The target is a histidine kinase from an Ardenticatenales bacterium, possibly a single domain of it.

Target sequence: MTEPHRATILVVEDNADNMFVVIELISRMPSVHFVDGYVTGRELFRMIESRPTLIPELILLDIQIPGEDGYMVLKRIRLEPRLAQTRVVALTANVMPQDIEKARLAGFDGFIGKPISFHRFPEQIDRILQGESVWESR

Starting nanobody, numbered sequentially along the chain: DVQLVESGGGVVQPGGSLRLSCVASGYTFSNVIMGWYRQAPGKEREKVAHIFLVDYTSYADSAKGRFTISRDESKNTVYLQMNSLRPEDTAAYYCRAYFFSTGREYWGQGTLVTVSS

A model of the two together, with the target as the first chain:
Amino acid sequence: MTEPHRATILVVEDNADNMFVVIELISRMPSVHFVDGYVTGRELFRMIESRPTLIPELILLDIQIPGEDGYMVLKRIRLEPRLAQTRVVALTANVMPQDIEKARLAGFDGFIGKPISFHRFPEQIDRILQGESVWESR
Amino acid sequence: DVQLVESGGGVVQPGGSLRLSCVASGYTFSNVIMGWYRQAPGKEREKVAHIFLVDYTSYADSAKGRFTISRDESKNTVYLQMNSLRPEDTAAYYCRAYFFSTGREYWGQGTLVTVSS
Repeated sequence: MTEPHRATILVVEDNADNMFVVIELISRMPSVHFVDGYVTGRELFRMIESRPTLIPELILLDIQIPGEDGYMVLKRIRLEPRLAQTRVVALTANVMPQDIEKARLAGFDGFIGKPISFHRFPEQIDRILQGESVWESR
Repeated sequence: DVQLVESGGGVVQPGGSLRLSCVASGYTFSNVIMGWYRQAPGKEREKVAHIFLVDYTSYADSAKGRFTISRDESKNTVYLQMNSLRPEDTAAYYCRAYFFSTGREYWGQGTLVTVSS
């Protein structure tokens, strides 16, 4: 890589403490231009619809948000033509092998288990932005 | 076991300053979000400021520009410097430790701040 990458990352997370840590860690990464968080997939889609030129490189999606099926949120993202090149990575506390396999079969581009590691999380995000397939239970 | 002890509250005139301290025992600050919350009479407890690691901070809109959260790892202490105090800042102020990996939280018993009006 000969030039800095400046990515747009969107995060779907309903827990305020998790959101705070994720957003602040990502916002300090040199490779990131813009990061923002939404407490539901519904709110994510409202923002996407209100900003028709916004094309994120990465969406971090907590699939365990109460009242919302994270796998249906993924399906809706995949139906959006301008998000066709957007990577969608699961961010979830369900990290048993069967949970990881379910996410892979559903078409997630990666998987990061919660609780995130303050030390490792920025590295995991950078690897994803560089095109690496990251599937880690932590 | 984790214990949090707040100090530094008191009565101050509008426009004055106070510095709150929260001394933690039984834990170091690694892998924890430290924060200050406040609760005015008849209101819900609300966030004032958070800090994790060395300098990852977040502030409520009501605190921005007037309050500063900081920490001293050698003393296991978190501070809230409150400047330009207003009567609406009158509340009980609570220190909170949230352990990110376990989801466990701990609260101090609070320190009272009264801004006379």

All structures and binding effects here are computed, and none is measured.

The first variant is F52A in the binder's CDR2. F52 lies against target F20, V21, E24, L25 and F118. In terms of binding, F52A presumably makes the nanobody far inferior to the start, which remains the working design. No reliable pose emerges. With these neighbours, removing the ring probably leaves a largely hydrophobic patch poorly covered.

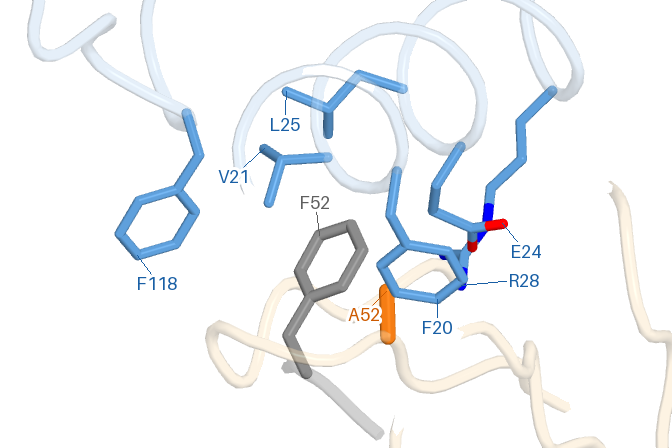
Binder edit F52A, with the old side chain gray, the new one orange, and target F20, V21, E24, L25, R28 and F118 blue. Each close-up shows one of several predicted models, with close polar atoms joined by dashes; some don't hold up in repeat predictions, and the text doesn't count them.

Next come V32L, L53I and Y98N. Binder V32 grazes target F118, L53 rests on it, and Y98 sits against target D17. This variant should bind much less tightly than the working design. Its placement is uncertain. Losing the aromatic ring or reshaping the side chains near target F118 could each be responsible.

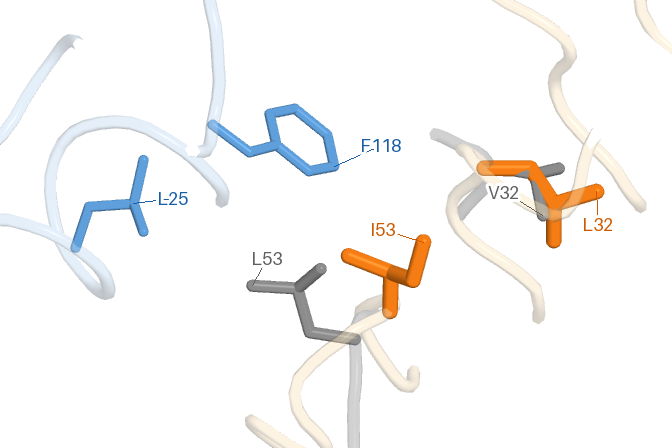
L53I and V32L, overlaid on the earlier pose, with target L25 and F118.

F52Y adds a hydroxyl to the binder ring that touches target F20, V21, E24, L25 and F118. The edit is expected to weaken the complex greatly. There is no dependable structure to inspect, but the site may lack room or a hydrogen-bond partner for the hydroxyl.

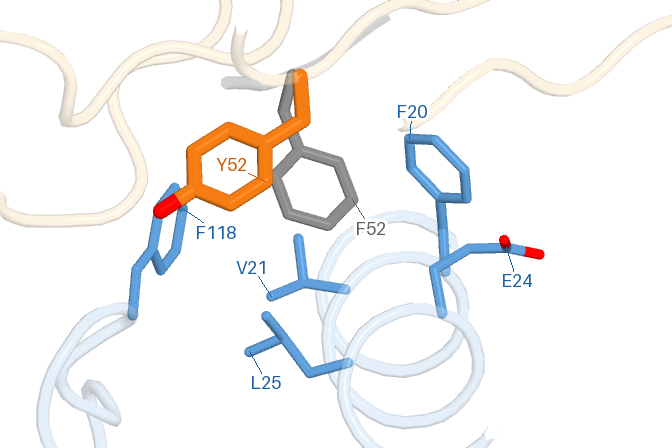
F52Y, overlaid on the earlier pose, with target F20, V21, E24, L25 and F118.

H50N changes a CDR2 histidine that leans on target F20. The resulting complex is predicted to hold together more tightly, so H50N enters the working design. N50 still touches target F20, and the contacts do not explain the gain. The smaller amide may simply fit better beside the ring.

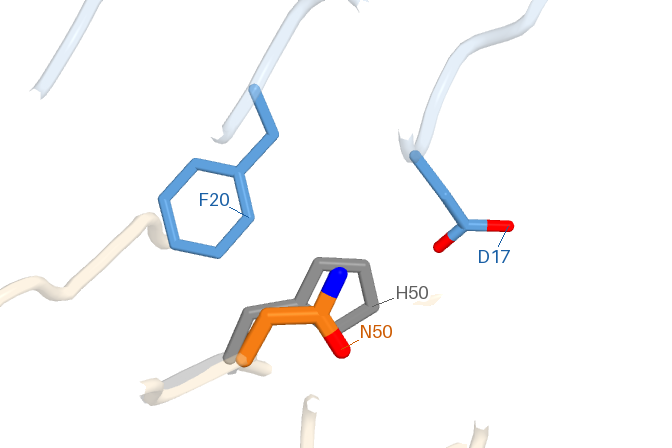
H50N with target D17 and F20.

S58A, R96S and F100E arrive together. Binder S58 touches target F20, R96 forms a salt bridge with target D17, and F100 in CDR3 contacts target residues including V21, P115, I116 and F118. In the model, the set appears highly detrimental to binding and yields no credible pose. Removing a positive charge and adding a carboxylate near an acidic residue and a greasy patch is plausibly costly, though the effects cannot be separated.

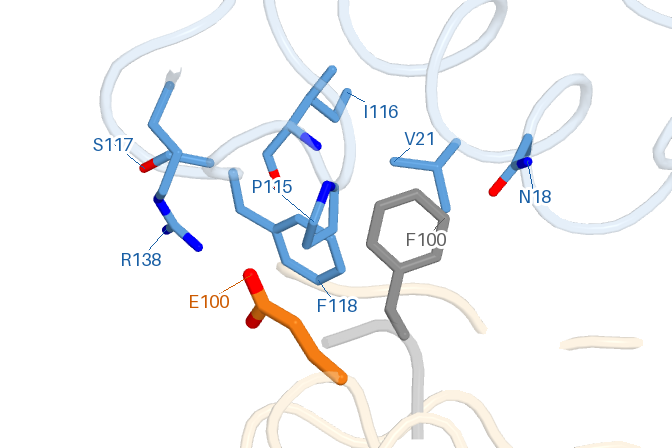
F100E, overlaid on the earlier pose, with target residues including N18, V21, P115, I116 and F118.

Another variant combines N31P, I33L and Y98W. In CDR1, N31 only brushes target F118, while I33 meets target D17, F20 and V21. Binder Y98 also meets target D17. The edits presumably leave the binder far inferior to the working design, and it cannot be placed reliably. Proline could distort CDR1, or either reshaped side chain could crowd the target helix.

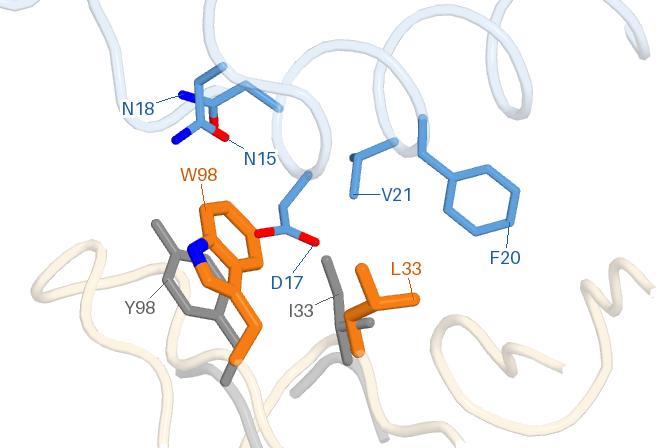
I33L and Y98W with target N15, D17, N18, F20 and V21.

I33V takes one carbon from the binder side chain facing target D17, F20 and V21. This variant should bind far less tightly than the working design. No trustworthy contacts are available to explain so large an effect. In this setting, the extra reach of isoleucine may help seat the binder.

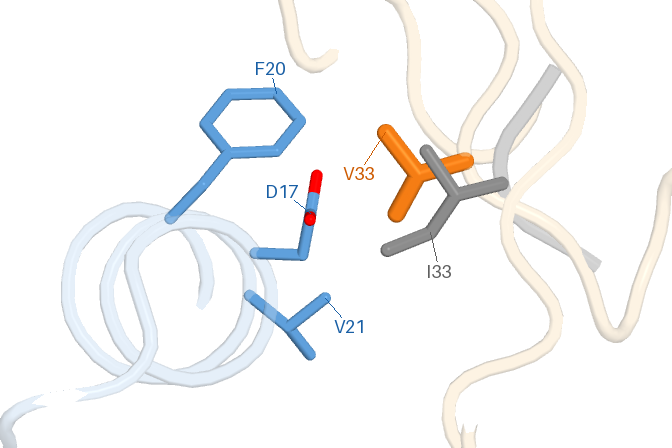
I33V with target D17, F20 and V21.

N31R replaces the CDR1 asparagine that lightly touches target F118. It is expected to weaken the complex severely, and no clear binding mode results. A long, positive side chain may be hard to accommodate beside this target loop, even though the old residue makes little contact.

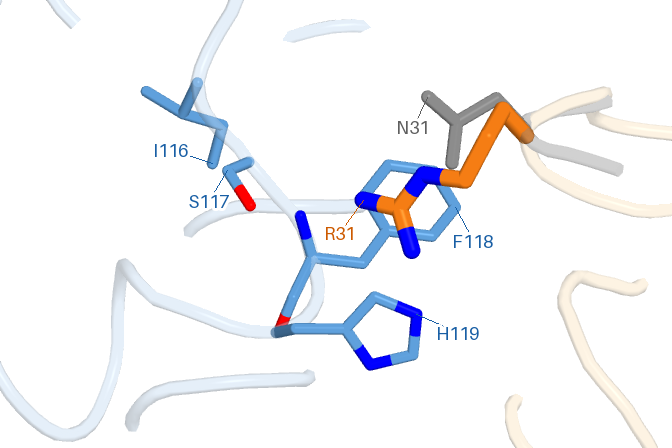
N31R, overlaid on the earlier pose, with target I116, S117, F118 and H119.

Now take N31D, F52A and Y56L. Binder N31 skims target F118, F52 covers target F20, V21, E24, L25 and F118, and Y56 lies along target E24, L25 and R28. The modelled complex is tighter than that of the working design, and all three edits are carried forward.

D31 rests against target F118 and hydrogen bonds to its backbone. A52 retains only target F20, L56 keeps the tyrosine's partners, and binder D55 loses its backbone hydrogen bond to target R28. F52A alone is predicted to be very damaging, so its surroundings, which now also include N50, seem to matter. Perhaps the smaller CDR2 side chains settle together while D31 adds an anchor.

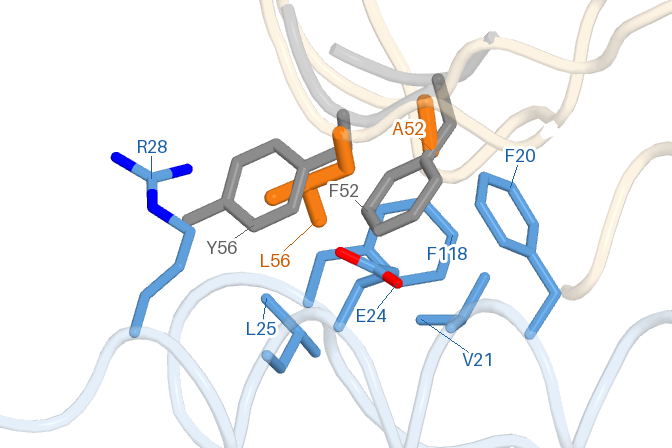
F52A and Y56L with target F20, V21, E24, L25, R28 and F118.

A52L, L56V and R96K follow. Binder A52 touches target F20, L56 touches target E24, L25 and R28, and R96 pairs with target D17. As a binder, this variant is presumably far inferior to the working design, with no convincing pose. Leucine may overfill position 52, valine may fall short of the helix, or lysine may miss arginine's salt-bridge geometry despite keeping the charge.

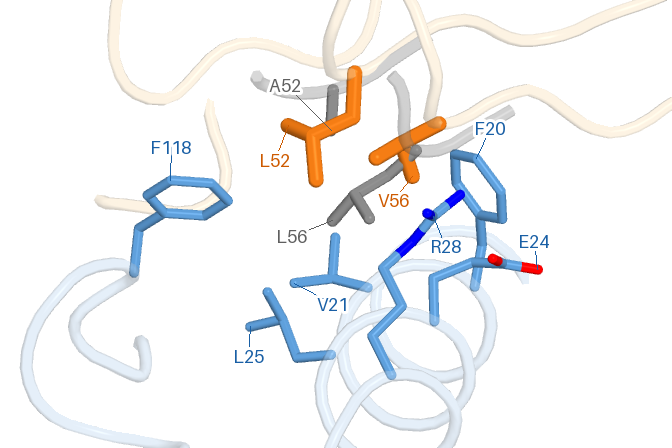
L56V and A52L with target F20, V21, E24, L25, R28 and F118.

V54L lengthens a CDR2 residue that has no consistent contact with the target. The variant should bind less tightly than the working design, so it is set aside. L54 makes a backbone hydrogen bond to target R28, and binder A52 and L56 reach target F118. However, the binder loses the D31 hydrogen bond, the D55 salt bridge with target R28, and the F100 contact with target N18. Here the losses seem to outweigh the gains.

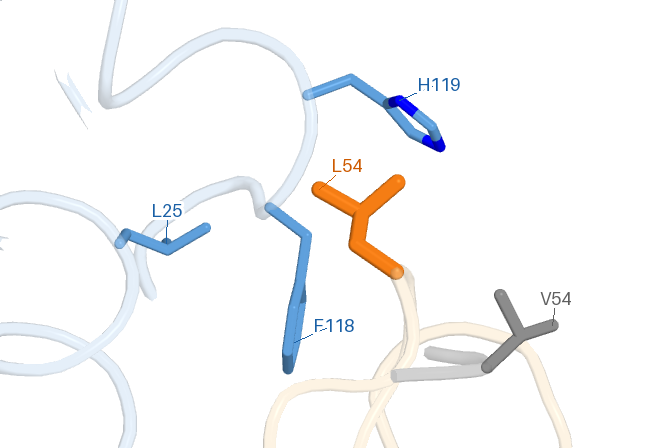
V54L, with the old binder overlaid on the new pose, beside target L25, F118 and H119.

The next variant carries D31L, I33A and L56Y. Binder D31 hydrogen bonds to the backbone of target F118, I33 meets target D17, F20 and V21, and L56 meets target E24, L25 and R28. These edits are expected to weaken the complex sharply, and the pose is unresolved. Leucine cannot make aspartate's side-chain hydrogen bonds, alanine offers little packing surface, and tyrosine adds bulk. Any of these could contribute.

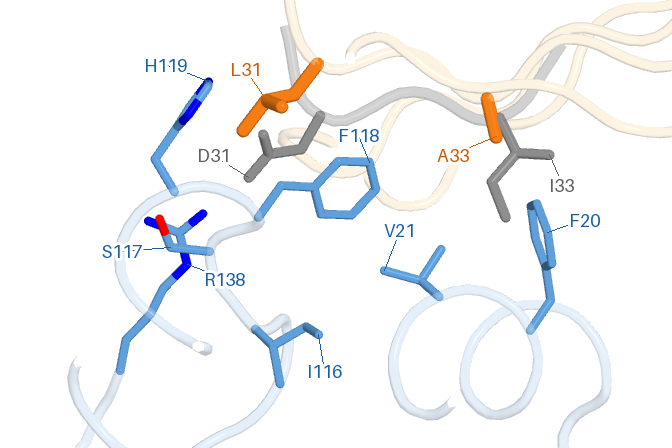
D31L and I33A, overlaid on the earlier pose, with target residues including F20, V21, F118 and H119.

I33V, V54L and F100L are then combined. Binder I33 sits on target D17, F20 and V21, V54 has no stable partner, and F100 contacts target D17, N18, V21, P115, I116 and F118. The complex is computed to be tighter, and this variant becomes the working design.

V33 keeps target D17 and F20, while L100 keeps target D17, N18 and F118. L54 now lies against target F118 and H119, and both L54 and D55 make backbone hydrogen bonds to target R28. Binder A52 gains target F118, and L56 gains target F20. The D31 hydrogen bond and packing are lost, as is the D55 salt bridge. Since I33V and V54L each fare worse alone, the edits probably depend on their context. Smaller residues at 33 and 100 may let CDR2 sit closer, but no variant isolates F100L.

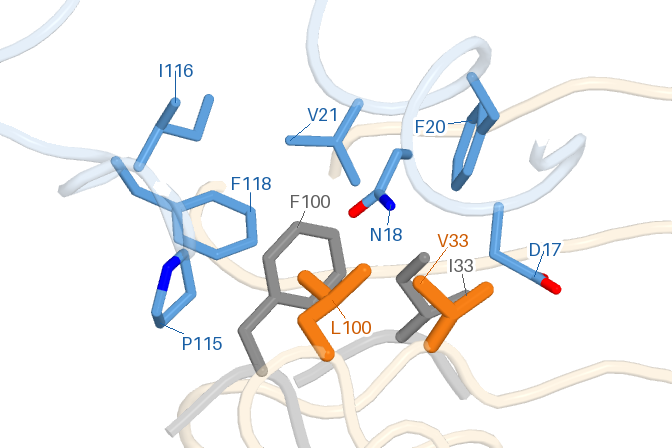
F100L and I33V with target D17, N18, F20, V21, P115, I116 and F118.

N50F, A52L and L100Y each enlarge a binder side chain. N50 touches target F20, A52 touches target F20 and F118, and L100 touches target D17, N18 and F118. The combination appears strongly detrimental to predicted binding, with no well-defined pose. Added bulk at one or more of these positions may hold the surfaces apart.

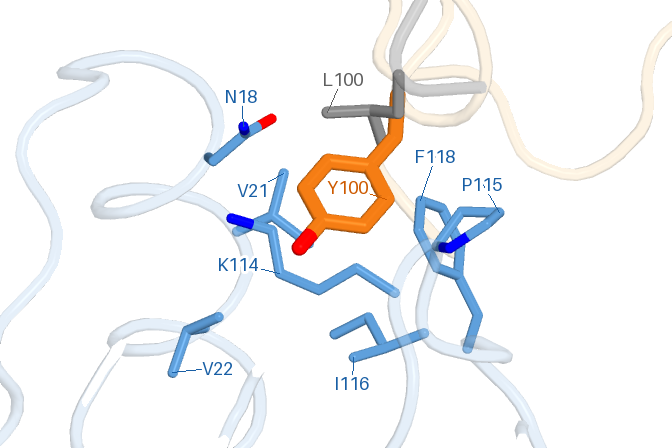
L100Y with target residues including N18, V21, P115, I116 and F118.

S30N alters a CDR1 serine in marginal contact with target F118. It presumably leaves binding about on par with the working design, which keeps S30. N30 finds no lasting partner on the target, suggesting that this polar swap is too peripheral to matter.

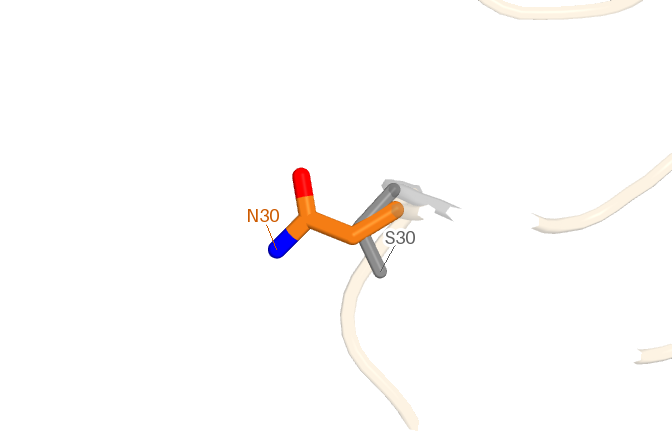
S30N, with no target residue close enough to be drawn.

D31N, L54V and L56Y each restore a starting residue. Binder D31 grazes target F118 and R138. L54 touches target F118 and H119 and has a backbone hydrogen bond to target R28, while L56 spans target F20, V21, E24, L25, R28 and F118. The variant should bind much less tightly than the working design.

N31 now rests on target F118, and binder D55 regains its salt bridge. But V54 loses steady contact, Y56 reaches only target E24, L25 and R28, and A52 leaves target F20. The recovered contacts apparently cannot make up for the reduced CDR2 packing.

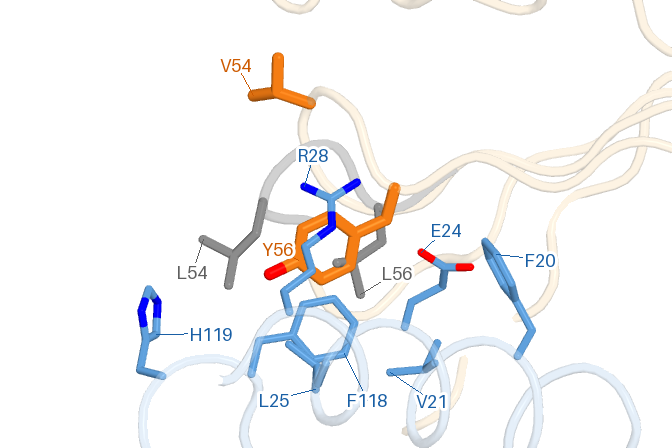
L56Y and L54V with target F20, V21, E24, L25, R28, F118 and H119.

The best design overall carries N31D, I33V, H50N, F52A, V54L, Y56L and F100L. It has a confidently modelled interface and is predicted to bind far better than the start.

Final sequence: DVQLVESGGGVVQPGGSLRLSCVASGYTFSDVVMGWYRQAPGKEREKVANIALLDLTSYADSAKGRFTISRDESKNTVYLQMNSLRPEDTAAYYCRAYFLSTGREYWGQGTLVTVSS

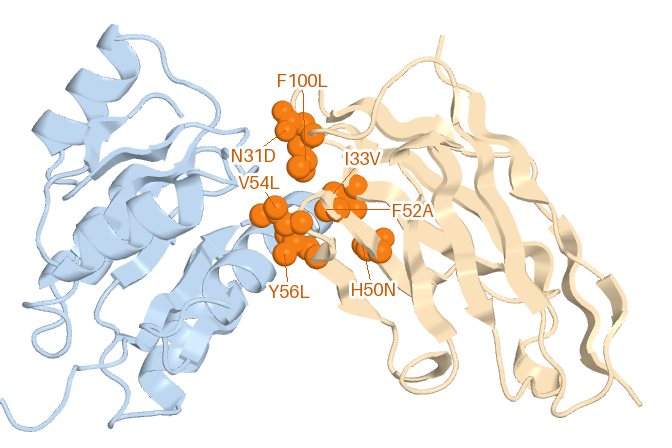
The final complex, with the target pale blue, the binder pale orange, and side chains that differ from the start as orange spheres.

For this target, the predictions favor compact, mostly aliphatic coverage of its helix face at F20, V21 and L25 and its loop residue F118. The binder's CDR2 carries much of that interface. Leucines at 53, 54 and 56 gather around target F118, with L56 also spanning the helix, while the small N50, A52 and S58 meet target F20. Binder positions 54 and 55 hold target R28 through backbone hydrogen bonds.

Alongside that CDR2, the favored binder has modest hydrophobic side chains in V33 and L100. It keeps R96 for the salt bridge to target D17, and Y98, which lies against target D17 and hydrogen bonds to target N15. Neither of those two is edited alone, so their importance is inferred.

The predictions argue against arginine at binder position 31 and tyrosine at 52. They also disfavor combinations that put a negative charge at 100, add bulk across 50, 52 and 100, or give up the leucines at 54 and 56. Smaller is not automatically better, though: A52 and V33, like the larger L54, are favored only alongside other edits, so neighbouring positions are best judged together.